The target was a PqqD family peptide modification chaperone from Rathayibacter, possibly a single domain of the full protein. Its binding site combined a largely hydrophobic surface between helices with a neighbouring strand edge. The binder was a nanobody, and its residues are numbered sequentially along the chain rather than by an antibody scheme. All structures and binding outcomes here were computed, with no measurements to back them.

Target sequence: MWQYSGDVAFVESAESVYCLSLIDPQGRVVLLEGSGAEIWRALPERSTEDVIARMESIVGTDVHGLQNAVSVFVEHLHALGFIVEV

Starting nanobody: QVQLQESGGGLVQPGGSLRLSCAASGLTFSLFPMGWFRQAPGKEREFVAMISASGGTTDYADSVKGRFTISRDNGKNTVYLQMDSLKPEDTAVYYCAAQLSPFMMILNTEDFNSWGQGTQVTVSS

Predicted structure:
């Protein structure tokens, strides 16, 4: 199950989300649009598998590489300190 | 493996226009942000422009704002750089680049990790 980190700050602007970690010394800002923003909003209280299933429901199961791309994205969000596993 | 191939470079007069293309393979192109960088002789590689995976968000170096336009065609796995009002200072090798981070664009210009071989643009009388 994923939750937003206590150290992430984010704002929604139109359909996009801008995220940063309050403890990242580089101060990297990440922009999430489209599917990235939808996954971000769906992440709290869900596993990576739940998010994959949700995305497959929206775009279909025949999208090449979707499971891997979602898994990599979630791993990047975790590595950036934006989400934590509980 | 990811491959990025630039084309469209050449010799052009000051004030002229040129359009660069970058064909991408080995990735699901529509998931990844793309960018253009350039390197003049004896100088460090510098950021020119970047575009989000959807094409909805762009950013430019101050030196090219209003003259260059980045765009993409996800149906053709291609990113473009339209260069107008070219100056001798724009002379450089231009590189296509990708952030291999699906569904996200990192707004730090140092987070590109896949690169093309470059195409020469020369602006000269």
């Amino acid at each position: 199950m994923w939750q937003y980190s206590g150290d992430v700050a984010f704002v929604e602007s139109a359909e996009s989300v801008y995220c940063l970690s309050l403890i990242d010394p580089q101060g990297r800002v990440v922009l999430l649009e489209g599917s990235g923003a939808e996954i971000w909003r769906a992440l709290p209280e869900r596993s990576t598998e739940d998010v994959i299933a949700r995305m497959e429901s929206i775009v279909g199961t025949d999208v090449h590489g979707l499971q891997n791309a979602v898994s990599v994205f979630v791993e990047h969000l975790h590595a950036l300190g934006f989400i934590v596993e509980v | 493996q990811v491959q990025l191939q630039e084309s469209g470079g050449g010799l052009v007069q000051p004030g002229g226009s040129l359009r660069l293309s970058c064909a991408a393979s080995g990735l699901t192109f529509s998931l990844f942000p793309m960018g253009w960088f350039r390197q003049a002789p004896g100088k460090e590689r510098e950021f020119v422009a970047m575009i989000s995976a959807s094409g909805g968000t762009t950013d430019y170096a101050d030196s090219v704002k209003g003259r260059f336009t980045i765009s993409r065609d996800n149906g053709k796995n291609t990113v473009y750089l339209q260069m107008d009002s070219l100056k001798p200072e724009d002379t450089a090798v231009y590189y296509c680049a990708a952030q291999l981070s699906p569904f996200m664009m990192i707004l730090n210009t140092e987070d590109f990790n896949s690169w093309g071989q470059g195409t020469q643009v020369t602006v000269s009388s």

In the starting model, the binder's CDR3 loop covered most of the site. Its P102, F103 and M104 lay against the target's helices, while M105 and L107 formed backbone hydrogen bonds with target L31 and V29. From CDR2, S52, S54 and T57 hydrogen-bonded to target E33. Each mutant carried one new mutation and was compared with the best design so far.

## Mutant 1: S52R

With S52R in CDR2, computed binding fell sharply. The serine had hydrogen-bonded to target E33, whereas the arginine mutant could not be placed on the target with confidence. Arginine can pair with glutamate, but a position already within a serine's reach probably left too little room for so long a side chain.

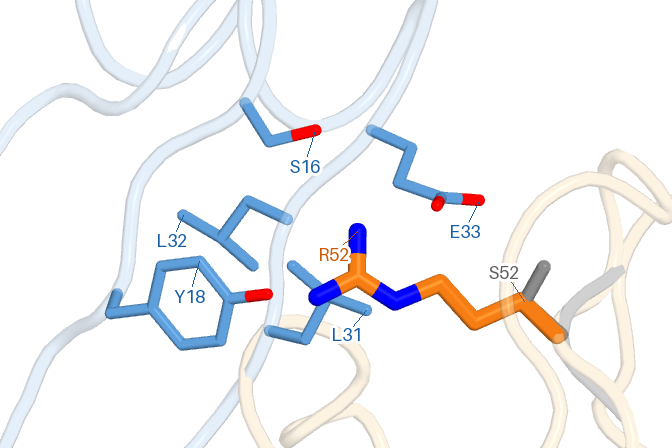
S52R is overlaid on the earlier design's pose near target Y18, L31 and E33, with the old side chain gray, the new one orange and target residues blue. These views use one predicted model apiece and draw its polar contacts as dashes; the text follows the consensus of the predictions, so the two can differ.

## Mutant 2: T109E

T109E in CDR3 was predicted to improve binding. Neither threonine nor glutamate kept a lasting contact with the target, so the interface offered no direct explanation. An effect on loop shape or longer-range electrostatics was possible. This mutant became the best design so far, and later mutants all kept E109.

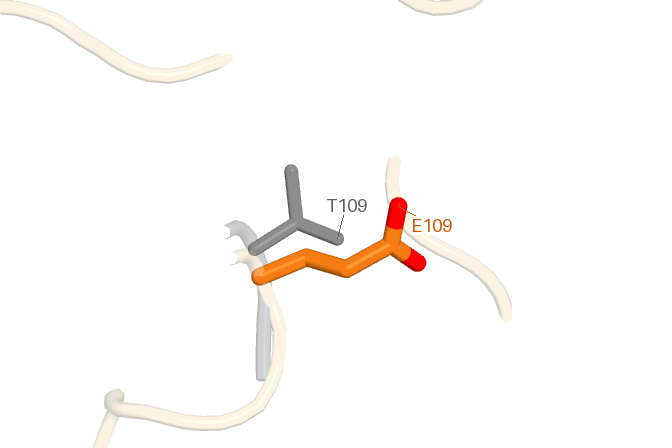
T109E is shown with no target residue near enough to be drawn.

## Mutant 3: L107F

The CDR3 mutation L107F left computed binding about level. Like leucine, phenylalanine rested against target Y18 and V29 and kept the backbone hydrogen bond to V29. It also reached target L31, and binder N108 gained a hydrogen bond to target Q26. The ring evidently fitted, but extra contacts brought no clear benefit, and leucine stayed.

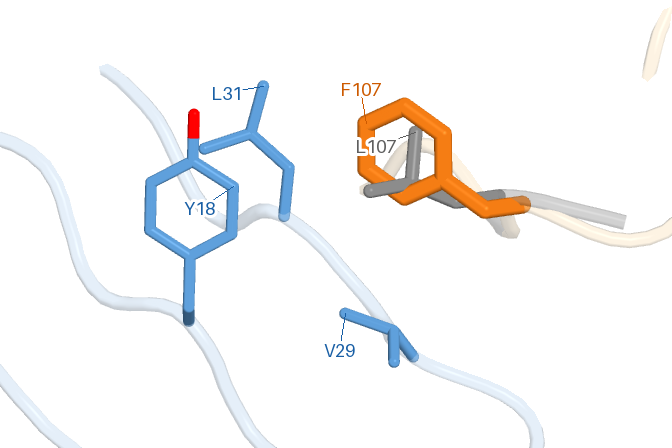
L107F is shown beside target Y18, V29 and L31.

## Mutant 4: L107I

Computed binding dropped steeply with L107I. The backbone hydrogen bond to target V29 survived, but the side chain no longer nestled against Y18 or V29. Isoleucine is the same size as leucine but branches next to the backbone, which may have kept its bulk from reaching this surface.

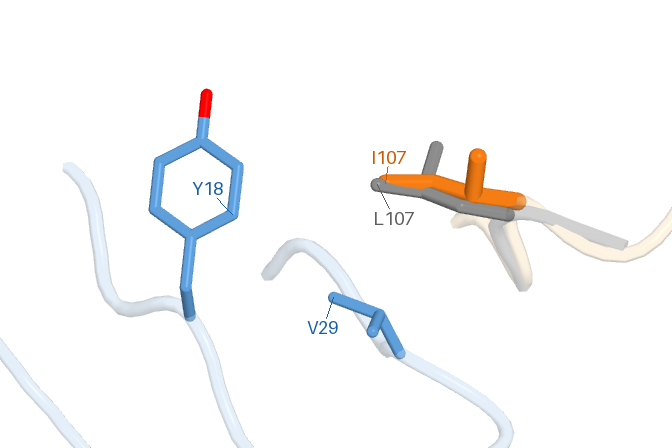
L107I is shown with target Y18 and V29.

## Mutant 5: D111E

D111E in CDR3 made little difference to predicted binding. Aspartate had only grazed target R28, while the longer glutamate formed a salt bridge with it. Exposed salt bridges often repay little more than the cost of shedding water and ordering side chains, which may have been the case here. The mutation was not kept.

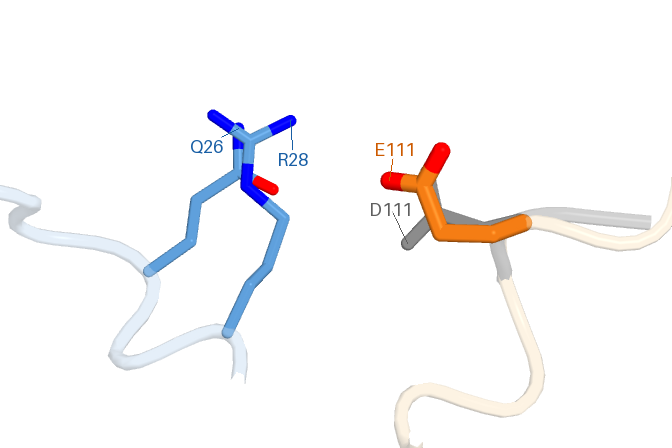
D111E is shown near target Q26 and R28.

## Mutant 6: L100I

L100I, also in CDR3, was predicted to impair binding severely. Both residues only brushed target H76, so the contacts did not account for the loss. Leucine may instead have supported the loop conformation that presented binder residues 102 to 107 to the target.

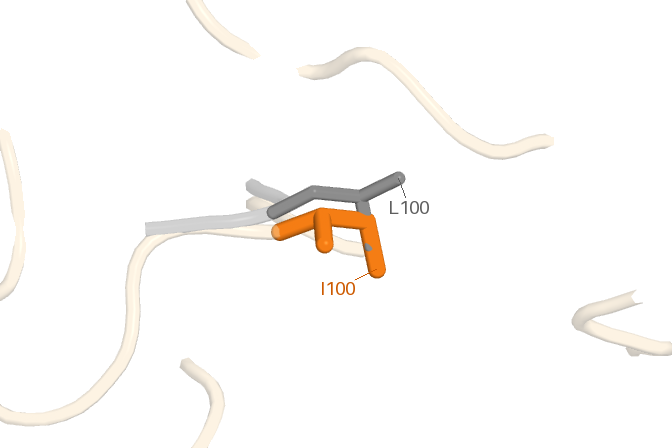
L100I is shown without target residues, as none lies close enough.

## Mutant 7: T57V

Computed binding held steady with T57V in CDR2. Valine, which resembles threonine with a methyl in place of the hydroxyl, preserved the contact with target L31 but lost the hydrogen bond to E33. Meanwhile, binder S54 gained a backbone hydrogen bond to E33, perhaps compensating. Threonine was retained, although its hydroxyl appeared dispensable.

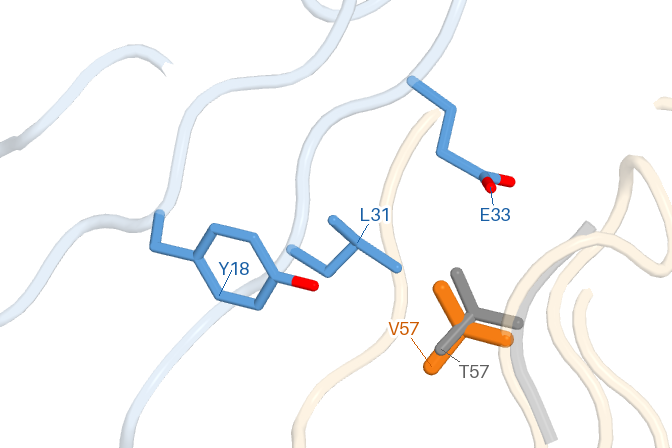
T57V is shown among target Y18, L31 and E33.

## Mutant 8: S52R

S52R was tried again, now alongside E109, and computed binding again went far down. In place of the serine's hydrogen bond to target E33, there was no reliable bound arrangement at all. The same result in both backgrounds supported the idea that arginine was too bulky here.

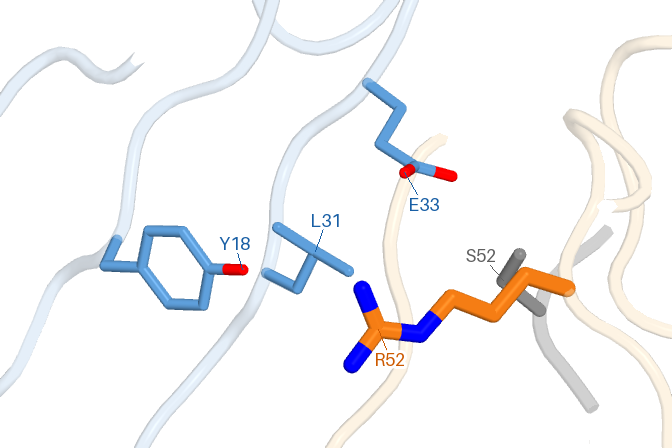
S52R is shown near target Y18, L31 and E33.

## Mutant 9: M105S

A large loss of predicted binding followed M105S in CDR3. Methionine had both lain against target L31 and shared a backbone hydrogen bond with it, but the serine mutant had no dependable placement. Serine has the same backbone groups, so the missing nonpolar side chain was the likelier cause.

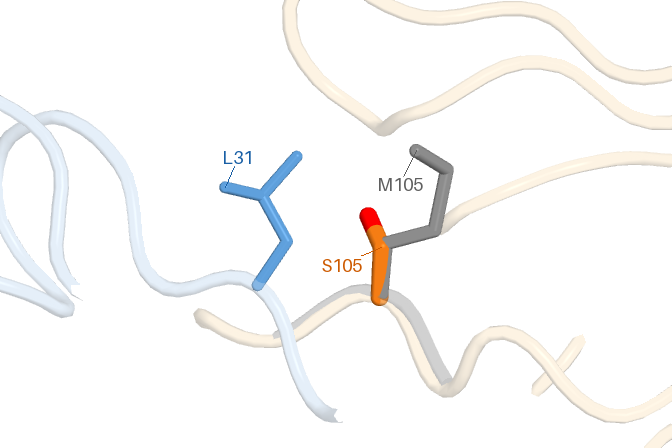
M105S is shown next to target L31.

## Mutant 10: M105W

M105W was also predicted to weaken binding greatly. How this mutant sat on the target was uncertain, so neither of methionine's interactions with target L31 could be confirmed. Hydrophobicity alone seemed insufficient, perhaps because a broad, rigid indole could not fit where a flexible chain had.

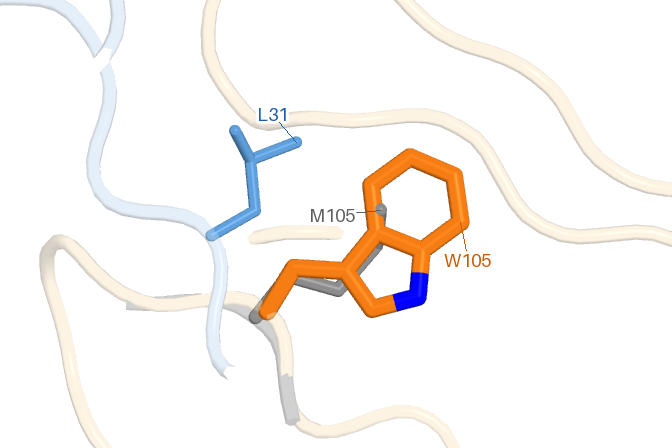
M105W is shown against target L31.

## Mutant 11: M105R

With M105R, computed binding went down heavily, and again no trustworthy complex emerged. Arginine is flexible, but it would have brought a charged group to methionine's place beside target L31. Together, the substitutions at 105 suggested a need for a slender, nonpolar side chain of moderate length.

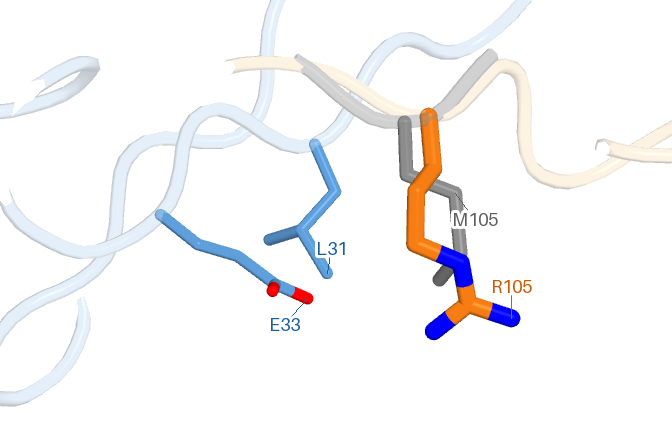
M105R is shown with target L31 and E33.

## Mutant 12: L31R

Mutating the binder's own L31, in CDR1, to give L31R lowered computed binding substantially. Leucine had made marginal contact with target A69, and arginine made none that persisted. So faint a contact hardly explained the drop. A charge near the hydrophobic helical surface, or disturbed packing between the binder's loops, might have contributed.

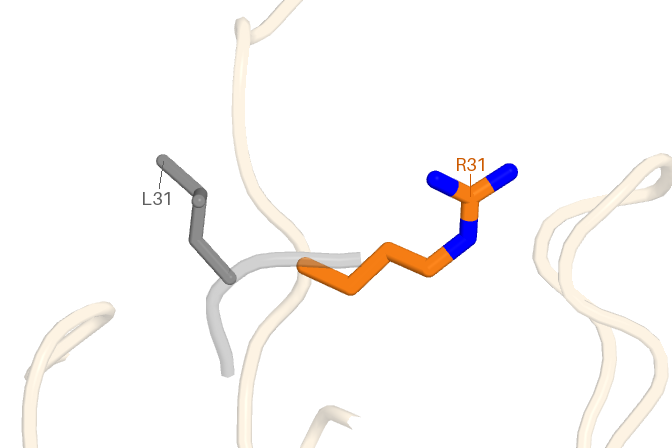
Binder L31R is shown with the old binder overlaid on the new pose and no target residue close enough to draw.

## Mutant 13: L107M

Predicted binding was essentially unchanged by L107M, and leucine stayed. Methionine kept both the backbone hydrogen bond and the side-chain contact with target V29, but lost Y18. Leucine, phenylalanine and methionine all lay against V29, while isoleucine did not, suggesting that V29 mattered more than Y18 at this position.

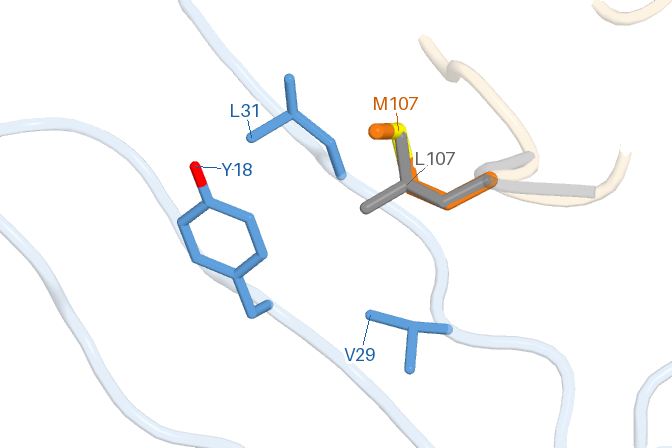
L107M is shown beside target Y18, V29 and L31.

## Mutant 14: F103L

F103L in CDR3 sent computed binding far down. The phenylalanine ring had sat between the helices, touching target S35, G36, I39, A69, V70 and F73, whereas the leucine mutant yielded no convincing binding position. The small G36 and A69 probably left a hollow that suited a flat aromatic ring and that leucine filled poorly.

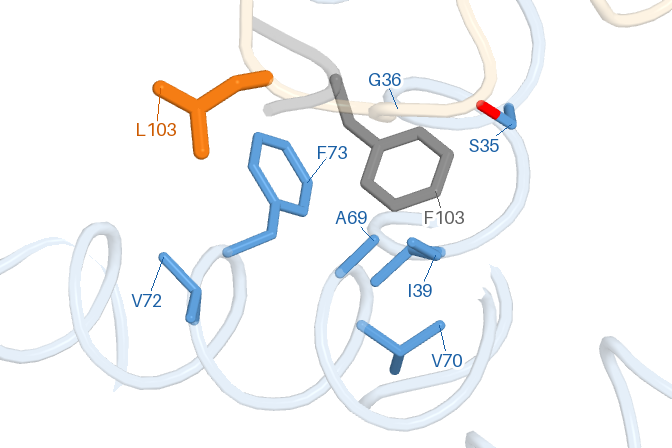
F103L is shown among target S35, G36, I39, A69, V70, V72 and F73.

## Mutant 15: D111T

D111T was predicted to impair binding markedly. Aspartate's slight contact with target R28 disappeared, and threonine found no stable partner on the target. Since glutamate had been tolerated, negative charge may have mattered more than a particular salt bridge, though threonine's branched shape could also have disturbed the loop.

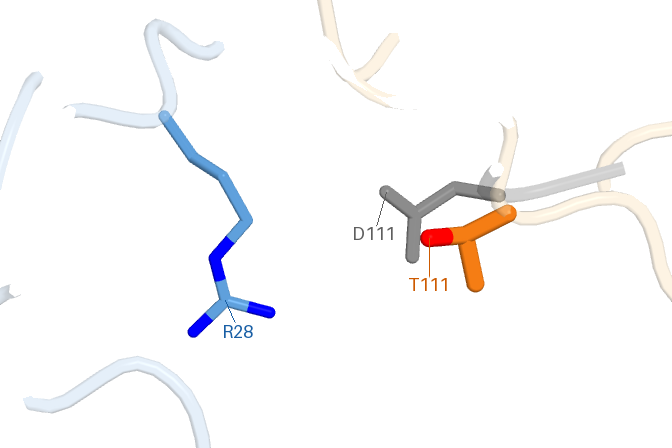
D111T is shown near target R28.

## Mutant 16: T28I

Computed binding went up with T28I in CDR1. Threonine had only skimmed target H64, while isoleucine settled against G65. Glycine leaves its backbone exposed, and the larger nonpolar side chain plausibly covered that patch better. The mutation was kept.

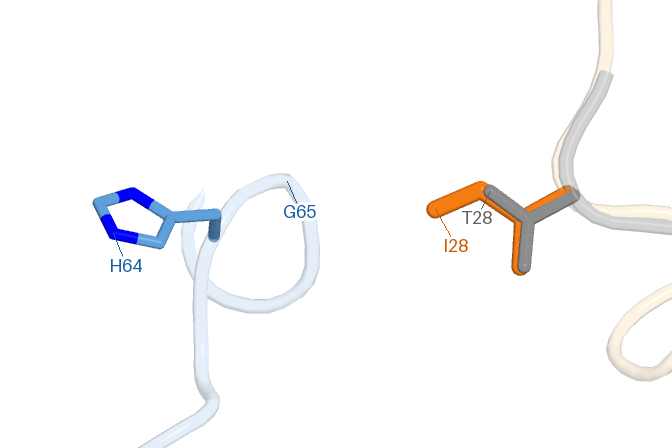
T28I is shown beside target H64 and G65.

## What the target favored

The best design overall combined T109E and T28I. It was predicted to bind far better than the starting nanobody, with a confidently modelled interface. It retained the original contacts and also showed binder S101 hydrogen-bonding to target H76 and binder I106 touching target V30.

Final nanobody: QVQLQESGGGLVQPGGSLRLSCAASGLIFSLFPMGWFRQAPGKEREFVAMISASGGTTDYADSVKGRFTISRDNGKNTVYLQMDSLKPEDTAVYYCAAQLSPFMMILNEEDFNSWGQGTQVTVSS

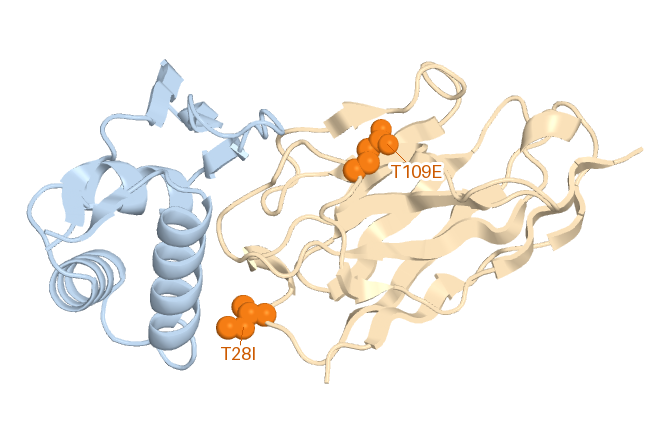
The final complex is shown with the target pale blue, the binder pale orange and the side chains that differ from the start as orange spheres.

The predictions favored a hydrophobic CDR3 spanning the helices and the strand edge. On the binder, that meant an aromatic ring at 103 between the helices, flanked by P102 and M104, which were never varied. Along the strand, they favored methionine at 105 against target L31 and leucine, phenylalanine or methionine at 107 against target V29, with the backbone hydrogen bonds intact. Around this core, they favored a small serine at 52 facing target E33, isoleucine at 28 over target G65, glutamate at 109 and an acidic residue at 111. Position 57 accepted threonine or valine.

The changes to avoid, according to the predictions, were arginine at binder positions 31 or 52, isoleucine at 100 or 107, leucine at 103, threonine at 111, and a small polar, bulky or charged residue at 105. Added contacts did not guarantee better computed binding, and residues with little target contact could not be assumed free to change.